Nanobody variants against an Immunity protein 35 domain-containing protein

The target is an Immunity protein 35 domain-containing protein from Oxalobacteraceae.

Target sequence: MSPINDSSALKLAEAKVRELGAACGDEFEIFGEETQEIEQGWVFFYNSADYVRTRNPLSALAGNGPLLVLRDGRIAVLSTSVSWQEAVIQVPHAETGWVA

Starting nanobody, numbered sequentially along the chain: QVQLVESGGGSVQAGGSLRLSCAASGSTLSNYNMAWFRQAPGKGREGVAVIRKDGTTADAVKGRFTISQDNAKNTLYLQMNSLKPEDTAMYYCAATRPSGSAASTFLSYYYQYWGQGTQVTVSS

Here is the predicted structure of the unmutated complex.
Amino acid sequence: MSPINDSSALKLAEAKVRELGAACGDEFEIFGEETQEIEQGWVFFYNSADYVRTRNPLSALAGNGPLLVLRDGRIAVLSTSVSWQEAVIQVPHAETGWVA
Amino acid sequence: QVQLVESGGGSVQAGGSLRLSCAASGSTLSNYNMAWFRQAPGKGREGVAVIRKDGTTADAVKGRFTISQDNAKNTLYLQMNSLKPEDTAMYYCAATRPSGSAASTFLSYYYQYWGQGTQVTVSS
């Protein structure tokens, strides 16, 4: 399989975010302006739609780890206990699994 | 590189008050966005209160907690009033350098520096 591109990665992330929101009966939204492309793929950040739009602290989710979409299309949910930059280091790479 | 050490946690009856402190070293607090987070067992790290580099503050507990800092002592505070059992958690001090984005101030995964936490237990 060829590596996916950024638009395919976004579609995968959007589908995952919709799934997570539906499981809670809530509307979630990606912060499009926060997306980070890295060597392993793309990091997408999401929260409740209300928080994304208004920044109201009462609408902020906790425990909603960012999504790393790998270049082979797999999705890893990142830890919220460290910065996202540290969390990415802990996720295995697609070619041989993630670098530990 | 800033090091953060929390103190002031403990046990208190519902309705009581506590004041948490976070002593910083290695860098000046006024260069950072600062926040208090909390984590109850089985839950994620929840943003409680923030004080941004520009001095603006916000909280997620409907005004029951007040964040402040004393730049001369390089110390961040959280004044906790009207405590409830649901406030029971490990409380963490956190710092990050401001980015261009305001999206991040209540979200744990944007914070680069963390203390080890101080436990707050509120009994009914």

All structures and binding outcomes here are computed predictions, untested by experiment.

Problem 1. Each variant is compared with the template, the best design so far, initially the starting nanobody. In the binder's CDR3 loop, Leu107 rests against target Phe31 and Tyr51, while Gln112 grazes target Ser83 and Gln85. What does Leu107Met + Gln112Glu do?

Solution. Computed binding goes down, so the template stays. Met107 lies against target Asn47 instead, Glu112 has no stable contact, and binder Arg45 loses its hydrogen bond to the target's Ser81 backbone. Flexible methionine may fit the aromatic rings less well than branched leucine.

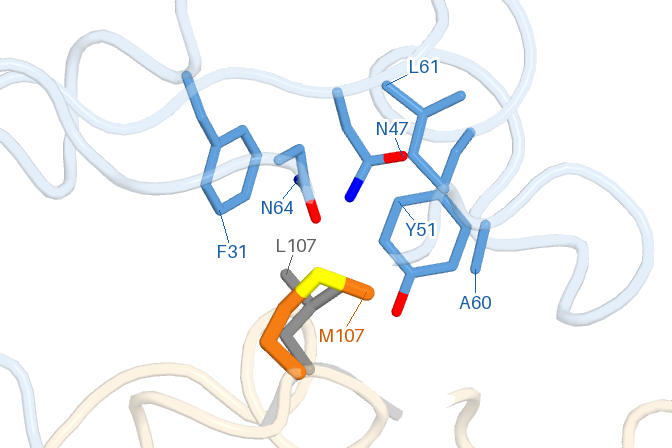
Leu107Met is shown near target Phe31, Asn47 and Tyr51, with the old side chain gray, the new one orange and target residues blue. Here and below, any dashes link polar atoms that lie close in one sampled model; only those that persist from model to model count as bonds in the text.

Problem 2. Binder Pro98 in CDR3 has no lasting target contact, and Gln112 skims target Ser83 and Gln85. How does Pro98Ser + Gln112Glu fare?

Solution. The calculation strongly disfavors it and finds no reliable bound arrangement. Contacts do not explain this, though proline restricts the backbone and may help shape the loop.

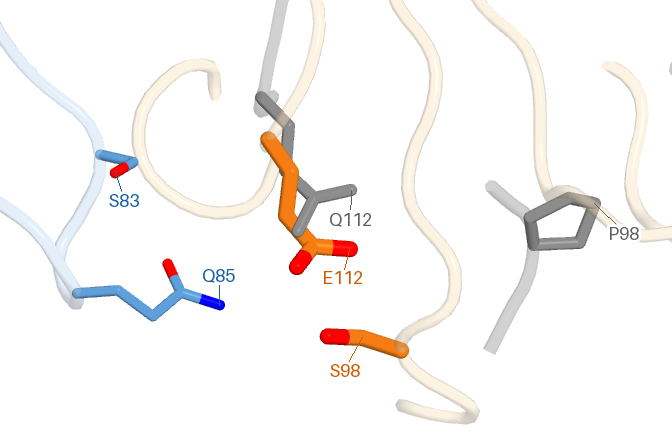
Pro98Ser + Gln112Glu is shown with target Ser83 and Gln85.

Problem 3. In CDR3, binder Ala103 touches target Phe31 and hydrogen-bonds through its backbone to Tyr51. Binder Tyr109 nestles against target Phe45, Pro66 and Thr80, with a backbone-to-backbone hydrogen bond to Trp84. What follows from Ala103Asp + Tyr109Trp?

Solution. The pair is predicted to be very harmful, leaving the binder's placement uncertain. Aspartate would put charge beside a nonpolar ring, and tryptophan may be too broad for the tyrosine's site. Either could be responsible.

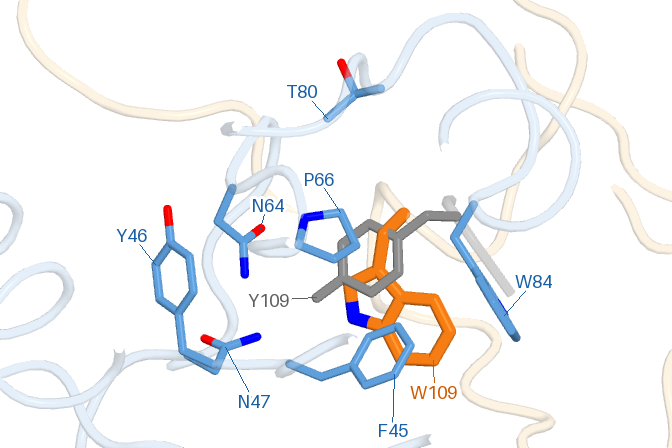
Tyr109Trp is shown among target Phe45, Pro66, Thr80 and Trp84.

Problem 4. Binder Leu107 contacts target Phe31 and Tyr51, and Tyr111, also in CDR3, brushes target Ser83. What is expected of Leu107Glu + Tyr111Arg?

Solution. Computed binding falls sharply, and no dependable complex emerges. Glutamate would lose favorable contact with water beside those rings, a plausible cost, although the arginine may contribute.

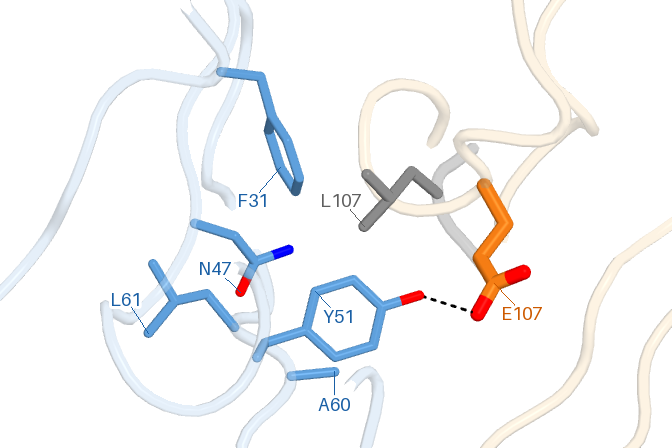
Leu107Glu is shown near target Phe31 and Tyr51.

Problem 5. Binder Ala58 in CDR2 makes no consistent target contact, and Gln112 lightly meets target Ser83 and Gln85. How does Ala58Gln + Gln112Glu compare?

Solution. The calculation favors this variant, which becomes the template with both changes. Gln58 reaches target Pro57, Glu112 only grazes Ser83, and binder Arg45 gives up its bond to the target's Ser81 backbone. Glutamine's longer reach is the likelier benefit, since Gln112Glu also appears in disfavored variants, but neither change is tested alone.

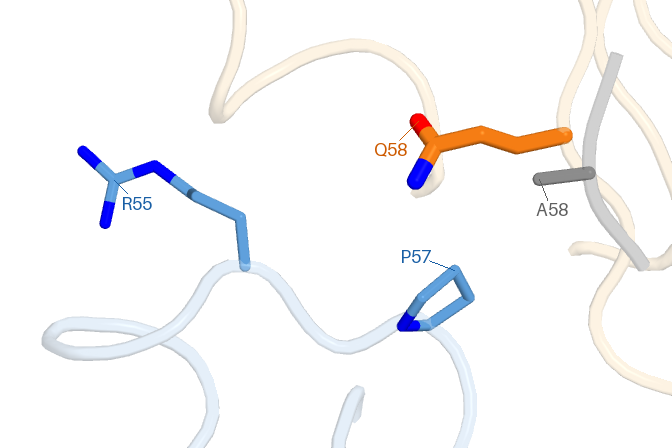
Ala58Gln is shown beside target Arg55 and Pro57.

Problem 6. Binder Tyr109 sits against target Phe45, Pro66 and Thr80, while Tyr111 just reaches target Ser83. What happens with Tyr109Lys + Tyr111Ile?

Solution. Predicted binding drops steeply, with no trustworthy placement, and the template stands. Lysine would replace a flat ring with a flexible, charged chain in a largely nonpolar site. The isoleucine's share is unknown.

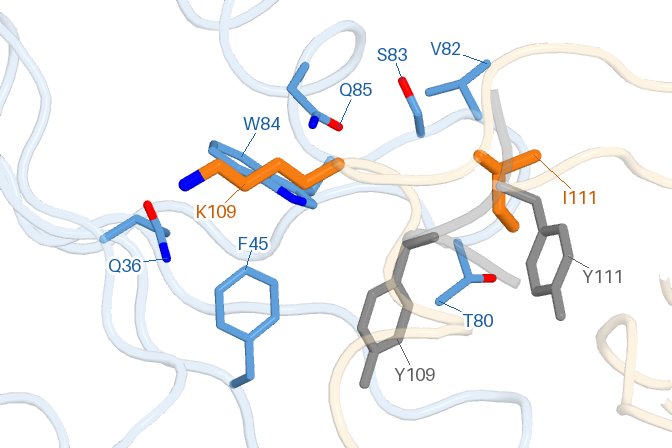
Tyr109Lys + Tyr111Ile is overlaid on the template's pose near target Phe45, Thr80, Ser83 and Trp84.

Problem 7. In CDR3, binder Ser108 hydrogen-bonds to the backbone of target Thr80. Binder Tyr110 leans on target Phe45 and Trp84 and, in this template, hydrogen-bonds to Glu34. What does Ser108Ala + Tyr110His do?

Solution. It is heavily disfavored by the calculation, which cannot settle on a complex. Alanine lacks serine's bonding hydroxyl, and histidine offers a smaller, more polar ring, so neighboring contacts may fail together.

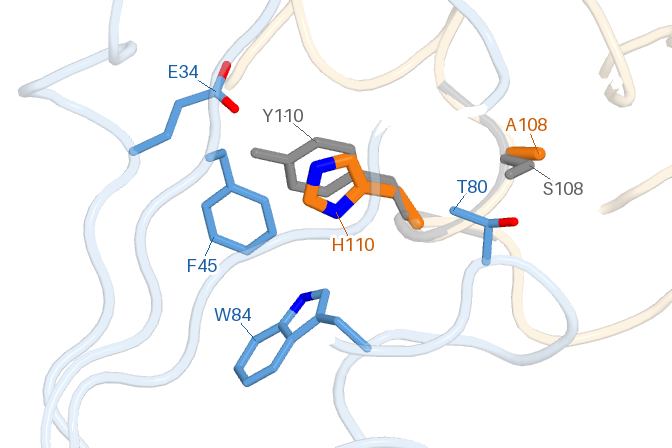
Ser108Ala + Tyr110His is shown with target Glu34, Phe45, Thr80 and Trp84.

Problem 8. Binder Ser101 in CDR3 hydrogen-bonds to target Glu34, as does Tyr110, which also contacts target Phe45 and Trp84. How does Ser101Asp + Tyr110His fare?

Solution. Computed binding goes far down. Asp101 forms a salt bridge with target Arg55 but sits close to the similarly negative Glu34. His110 only skims Phe45 and Trp84, and binder Ala103 and Leu107 both lose target Phe31. Repulsion and looser packing probably outweigh the salt bridge.

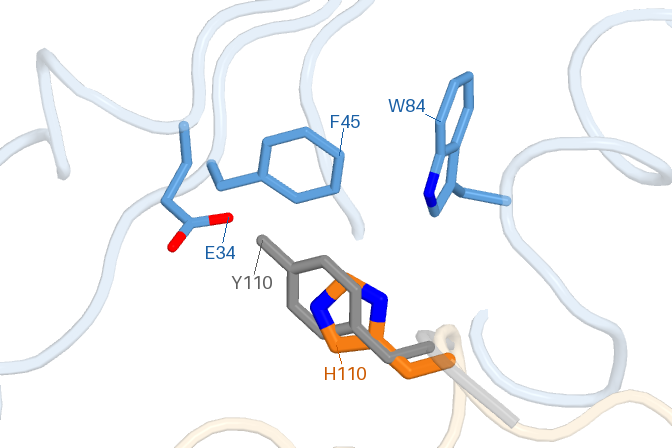
Tyr110His is shown beside target Glu34, Phe45 and Trp84.

Problem 9. Binder Ser108 bonds to the target's Thr80 backbone, and Tyr109 lies against target Phe45, Pro66 and Thr80. What comes of Ser108Thr + Tyr109Phe?

Solution. Although both changes are conservative, the variant is predicted to be very harmful and has no convincing bound position. Threonine's extra methyl may crowd the backbone, or tyrosine's hydroxyl may matter in a way its contacts do not reveal.

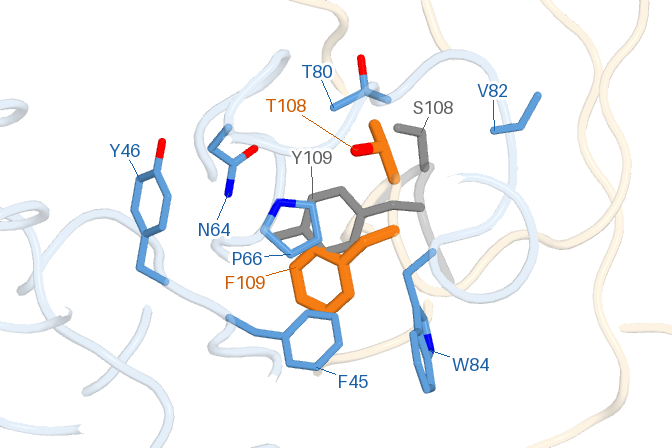
Ser108Thr + Tyr109Phe is shown among target Phe45, Pro66, Thr80 and Trp84.

Problem 10. Binder Tyr109 meets target Phe45, Pro66 and Thr80, and Tyr111 grazes target Ser83. What does the calculation make of Tyr109Phe + Tyr111Gly?

Solution. It strongly disfavors the pair and cannot place the binder reliably. Phenylalanine's recurrence suggests that a ring alone is insufficient at 109, though glycine could independently loosen the loop.

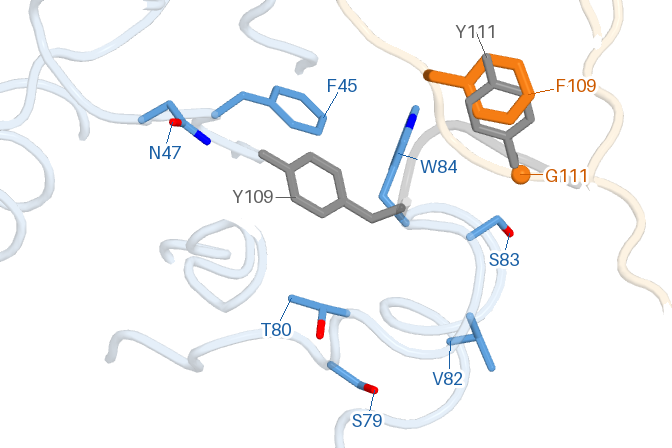
Tyr109Phe + Tyr111Gly is overlaid on the template's pose near target Phe45, Thr80, Ser83 and Trp84.

Problem 11. Binder Ala103 contacts target Phe31 and bonds through its backbone to Tyr51, while Ser108 bonds to the target's Thr80 backbone. What is the effect of Ala103Phe + Ser108Leu?

Solution. A large loss of binding is predicted, with the docking left unresolved. Both changes add bulk where the loop runs close to the target, so crowding is plausible. Leucine also cannot supply serine's hydrogen bond.

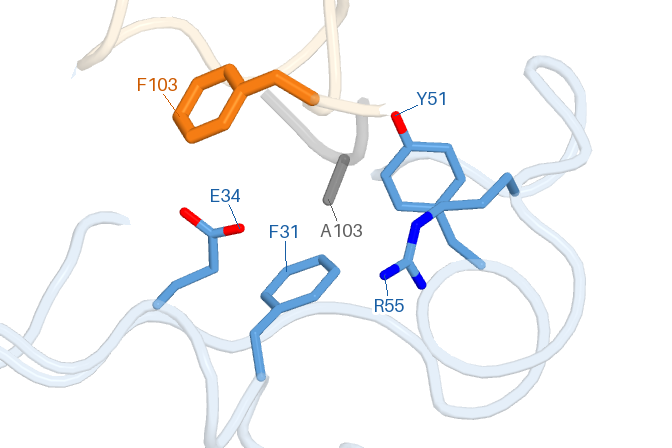
Ala103Phe is overlaid on the template's pose near target Phe31, Glu34, Tyr51 and Arg55.

Problem 12. Binder Ser101 hydrogen-bonds to target Glu34, and its CDR3 neighbor Ala102 brushes target Tyr51. How does Ser101Asn + Ala102Met compare?

Solution. This variant is predicted to be harmful. Asn101 keeps the hydrogen bond and also presses against Glu34, while Met102 finds no lasting partner. These contacts do not readily explain the decline, though an exposed methionine may be a cost.

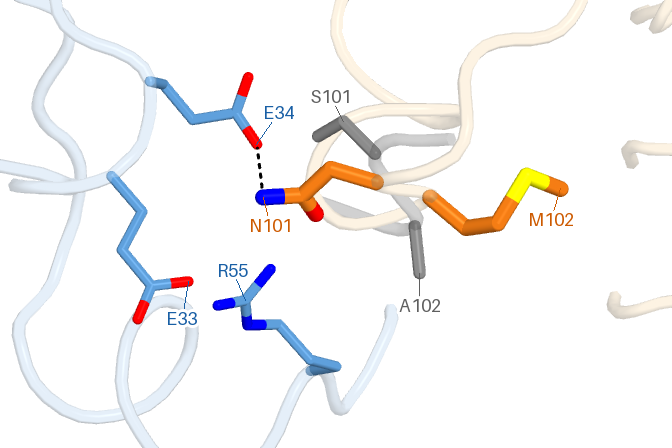
Ser101Asn + Ala102Met is shown with target Glu33, Glu34 and Arg55.

Problem 13. Binder Phe106 in CDR3 rests on target Pro57, and Tyr109 on target Phe45, Pro66 and Thr80. What happens with Phe106Tyr + Tyr109Ile?

Solution. Computed binding plunges, and no credible complex is found. Branched isoleucine probably cannot reproduce tyrosine's reach and flat face. The added hydroxyl at 106 cannot be judged separately.

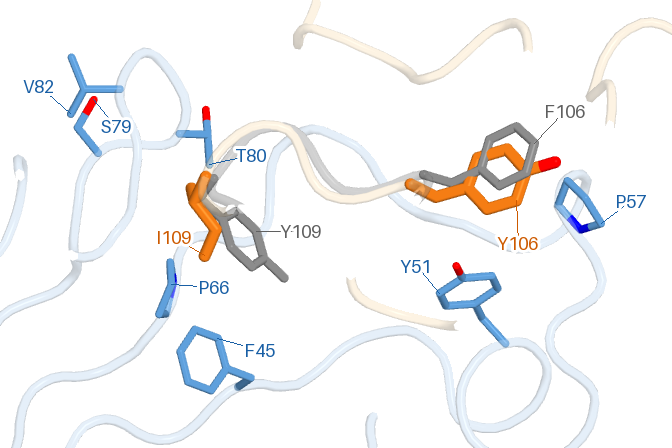
Phe106Tyr + Tyr109Ile is overlaid on the template's pose near target Phe45, Pro57, Pro66 and Thr80.

Problem 14. Binder Ser108 bonds to the target's Thr80 backbone, and Tyr109 contacts target Phe45, Pro66 and Thr80. What follows from Ser108Glu + Tyr109Asn?

Solution. The calculation disfavors it by a wide margin, leaving the binding position in doubt. Glutamate is long and cannot normally donate a hydrogen bond as serine can, while asparagine would leave much of the nonpolar site uncovered.

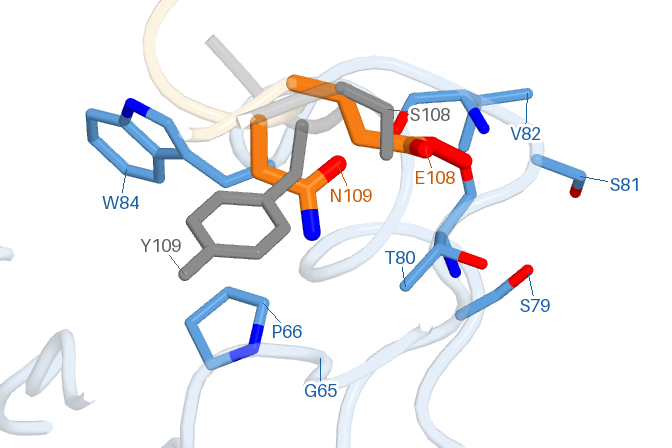
Ser108Glu + Tyr109Asn is shown near target Pro66, Thr80 and Trp84.

Problem 15. Neither Arg97 nor Ser104, both in the binder's CDR3, contacts the target consistently. What does Arg97Thr + Ser104Leu do?

Solution. Computed binding goes up, and both changes enter the template. Thr97 stays clear of the target, while Leu104 lies against target Glu34, presumably along its nonpolar stem. Binder Ser101 adds a backbone hydrogen bond to Glu34, and Ala103 gains packing against target Tyr51. Meanwhile, binder Tyr110 loses its contacts with target Glu34, Phe45 and Trp84. The loop appears to reseat itself, and either change could drive that.

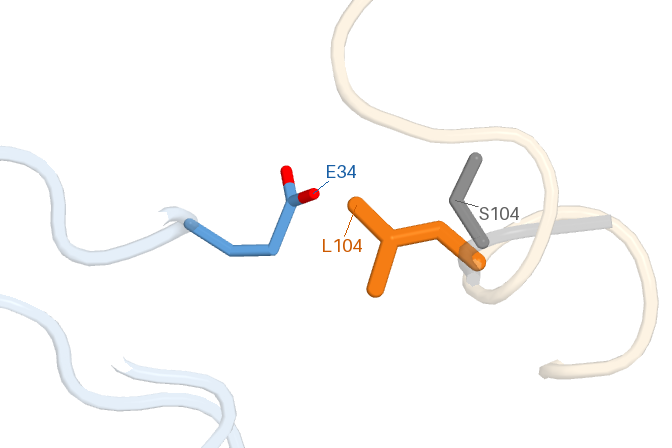
Ser104Leu is shown beside target Glu34.

Problem 16. Binder Phe106 touches target Pro57, and Tyr109 now fits against target Phe45, Gly65, Pro66, Thr80 and Trp84. How does Phe106Tyr + Tyr109Arg fare?

Solution. It is predicted to be very harmful, with no reliable docking. Arginine has length and a flat tip, but its charge probably suits this site poorly. The effect of Phe106Tyr again cannot be separated.

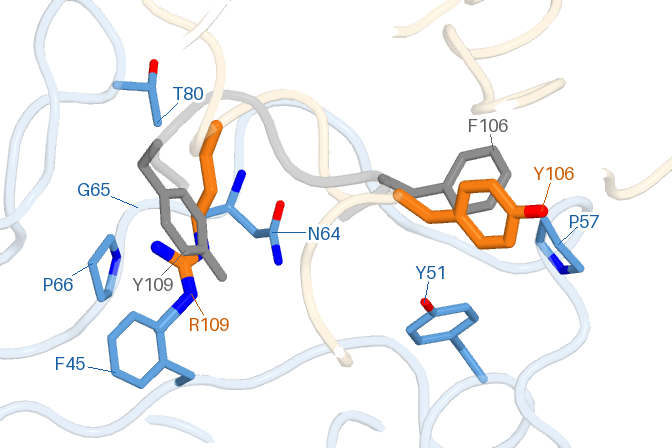
Phe106Tyr + Tyr109Arg is shown with target Phe45, Pro57, Pro66 and Thr80.

Problem 17. Binder Ser108 bonds to the target's Thr80 backbone, and Tyr109 contacts target Phe45, Gly65, Pro66, Thr80 and Trp84. What is expected of Ser108His + Tyr109Leu?

Solution. Predicted binding falls a long way, the placement is uncertain, and the template stays. Histidine may be too large for serine's spot, and leucine, though nonpolar, lacks tyrosine's ring and hydroxyl.

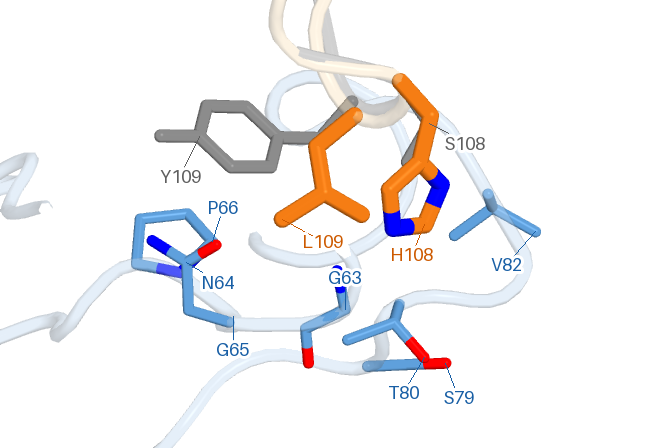
Ser108His + Tyr109Leu is shown near target Gly65, Pro66 and Thr80.

The best design overall carries Ala58Gln + Arg97Thr + Ser104Leu + Gln112Glu. The calculation favors it far above the starting nanobody and models its interface with confidence.

Final sequence: QVQLVESGGGSVQAGGSLRLSCAASGSTLSNYNMAWFRQAPGKGREGVAVIRKDGTTQDAVKGRFTISQDNAKNTLYLQMNSLKPEDTAMYYCAATTPSGSAALTFLSYYYEYWGQGTQVTVSS

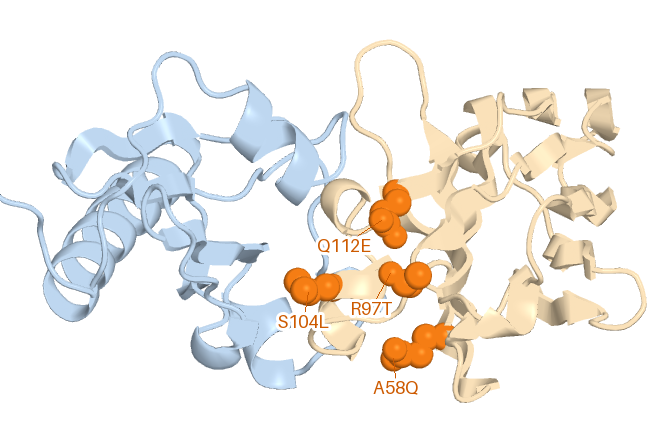
The whole final complex is shown with the target pale blue, the binder pale orange and side chains that differ from the start as orange spheres.

The predictions favor a binder with tyrosine at 109, filling the site formed by target Phe45, Gly65, Pro66, Thr80 and Trp84, and a small serine at 108 bonding to the Thr80 backbone. Every variant altering either is strongly disfavored, though always with a second change present. They also favor compact alanine at 103 against target Phe31, Tyr51 and Arg55, with serine at 101 and leucine at 104 engaging target Glu34. Binder Gln58, Phe106 and framework Ala60 cover target Pro57, while framework Lys62 rests on target Leu58.

The calculation argues against negative charge at binder positions 101, 103, 107 and 108, extra bulk at 103 or 108, and replacing Pro98 or Tyr109. Its gains come from variants that keep the central contacts and lengthen small, previously idle side chains until they reach the target.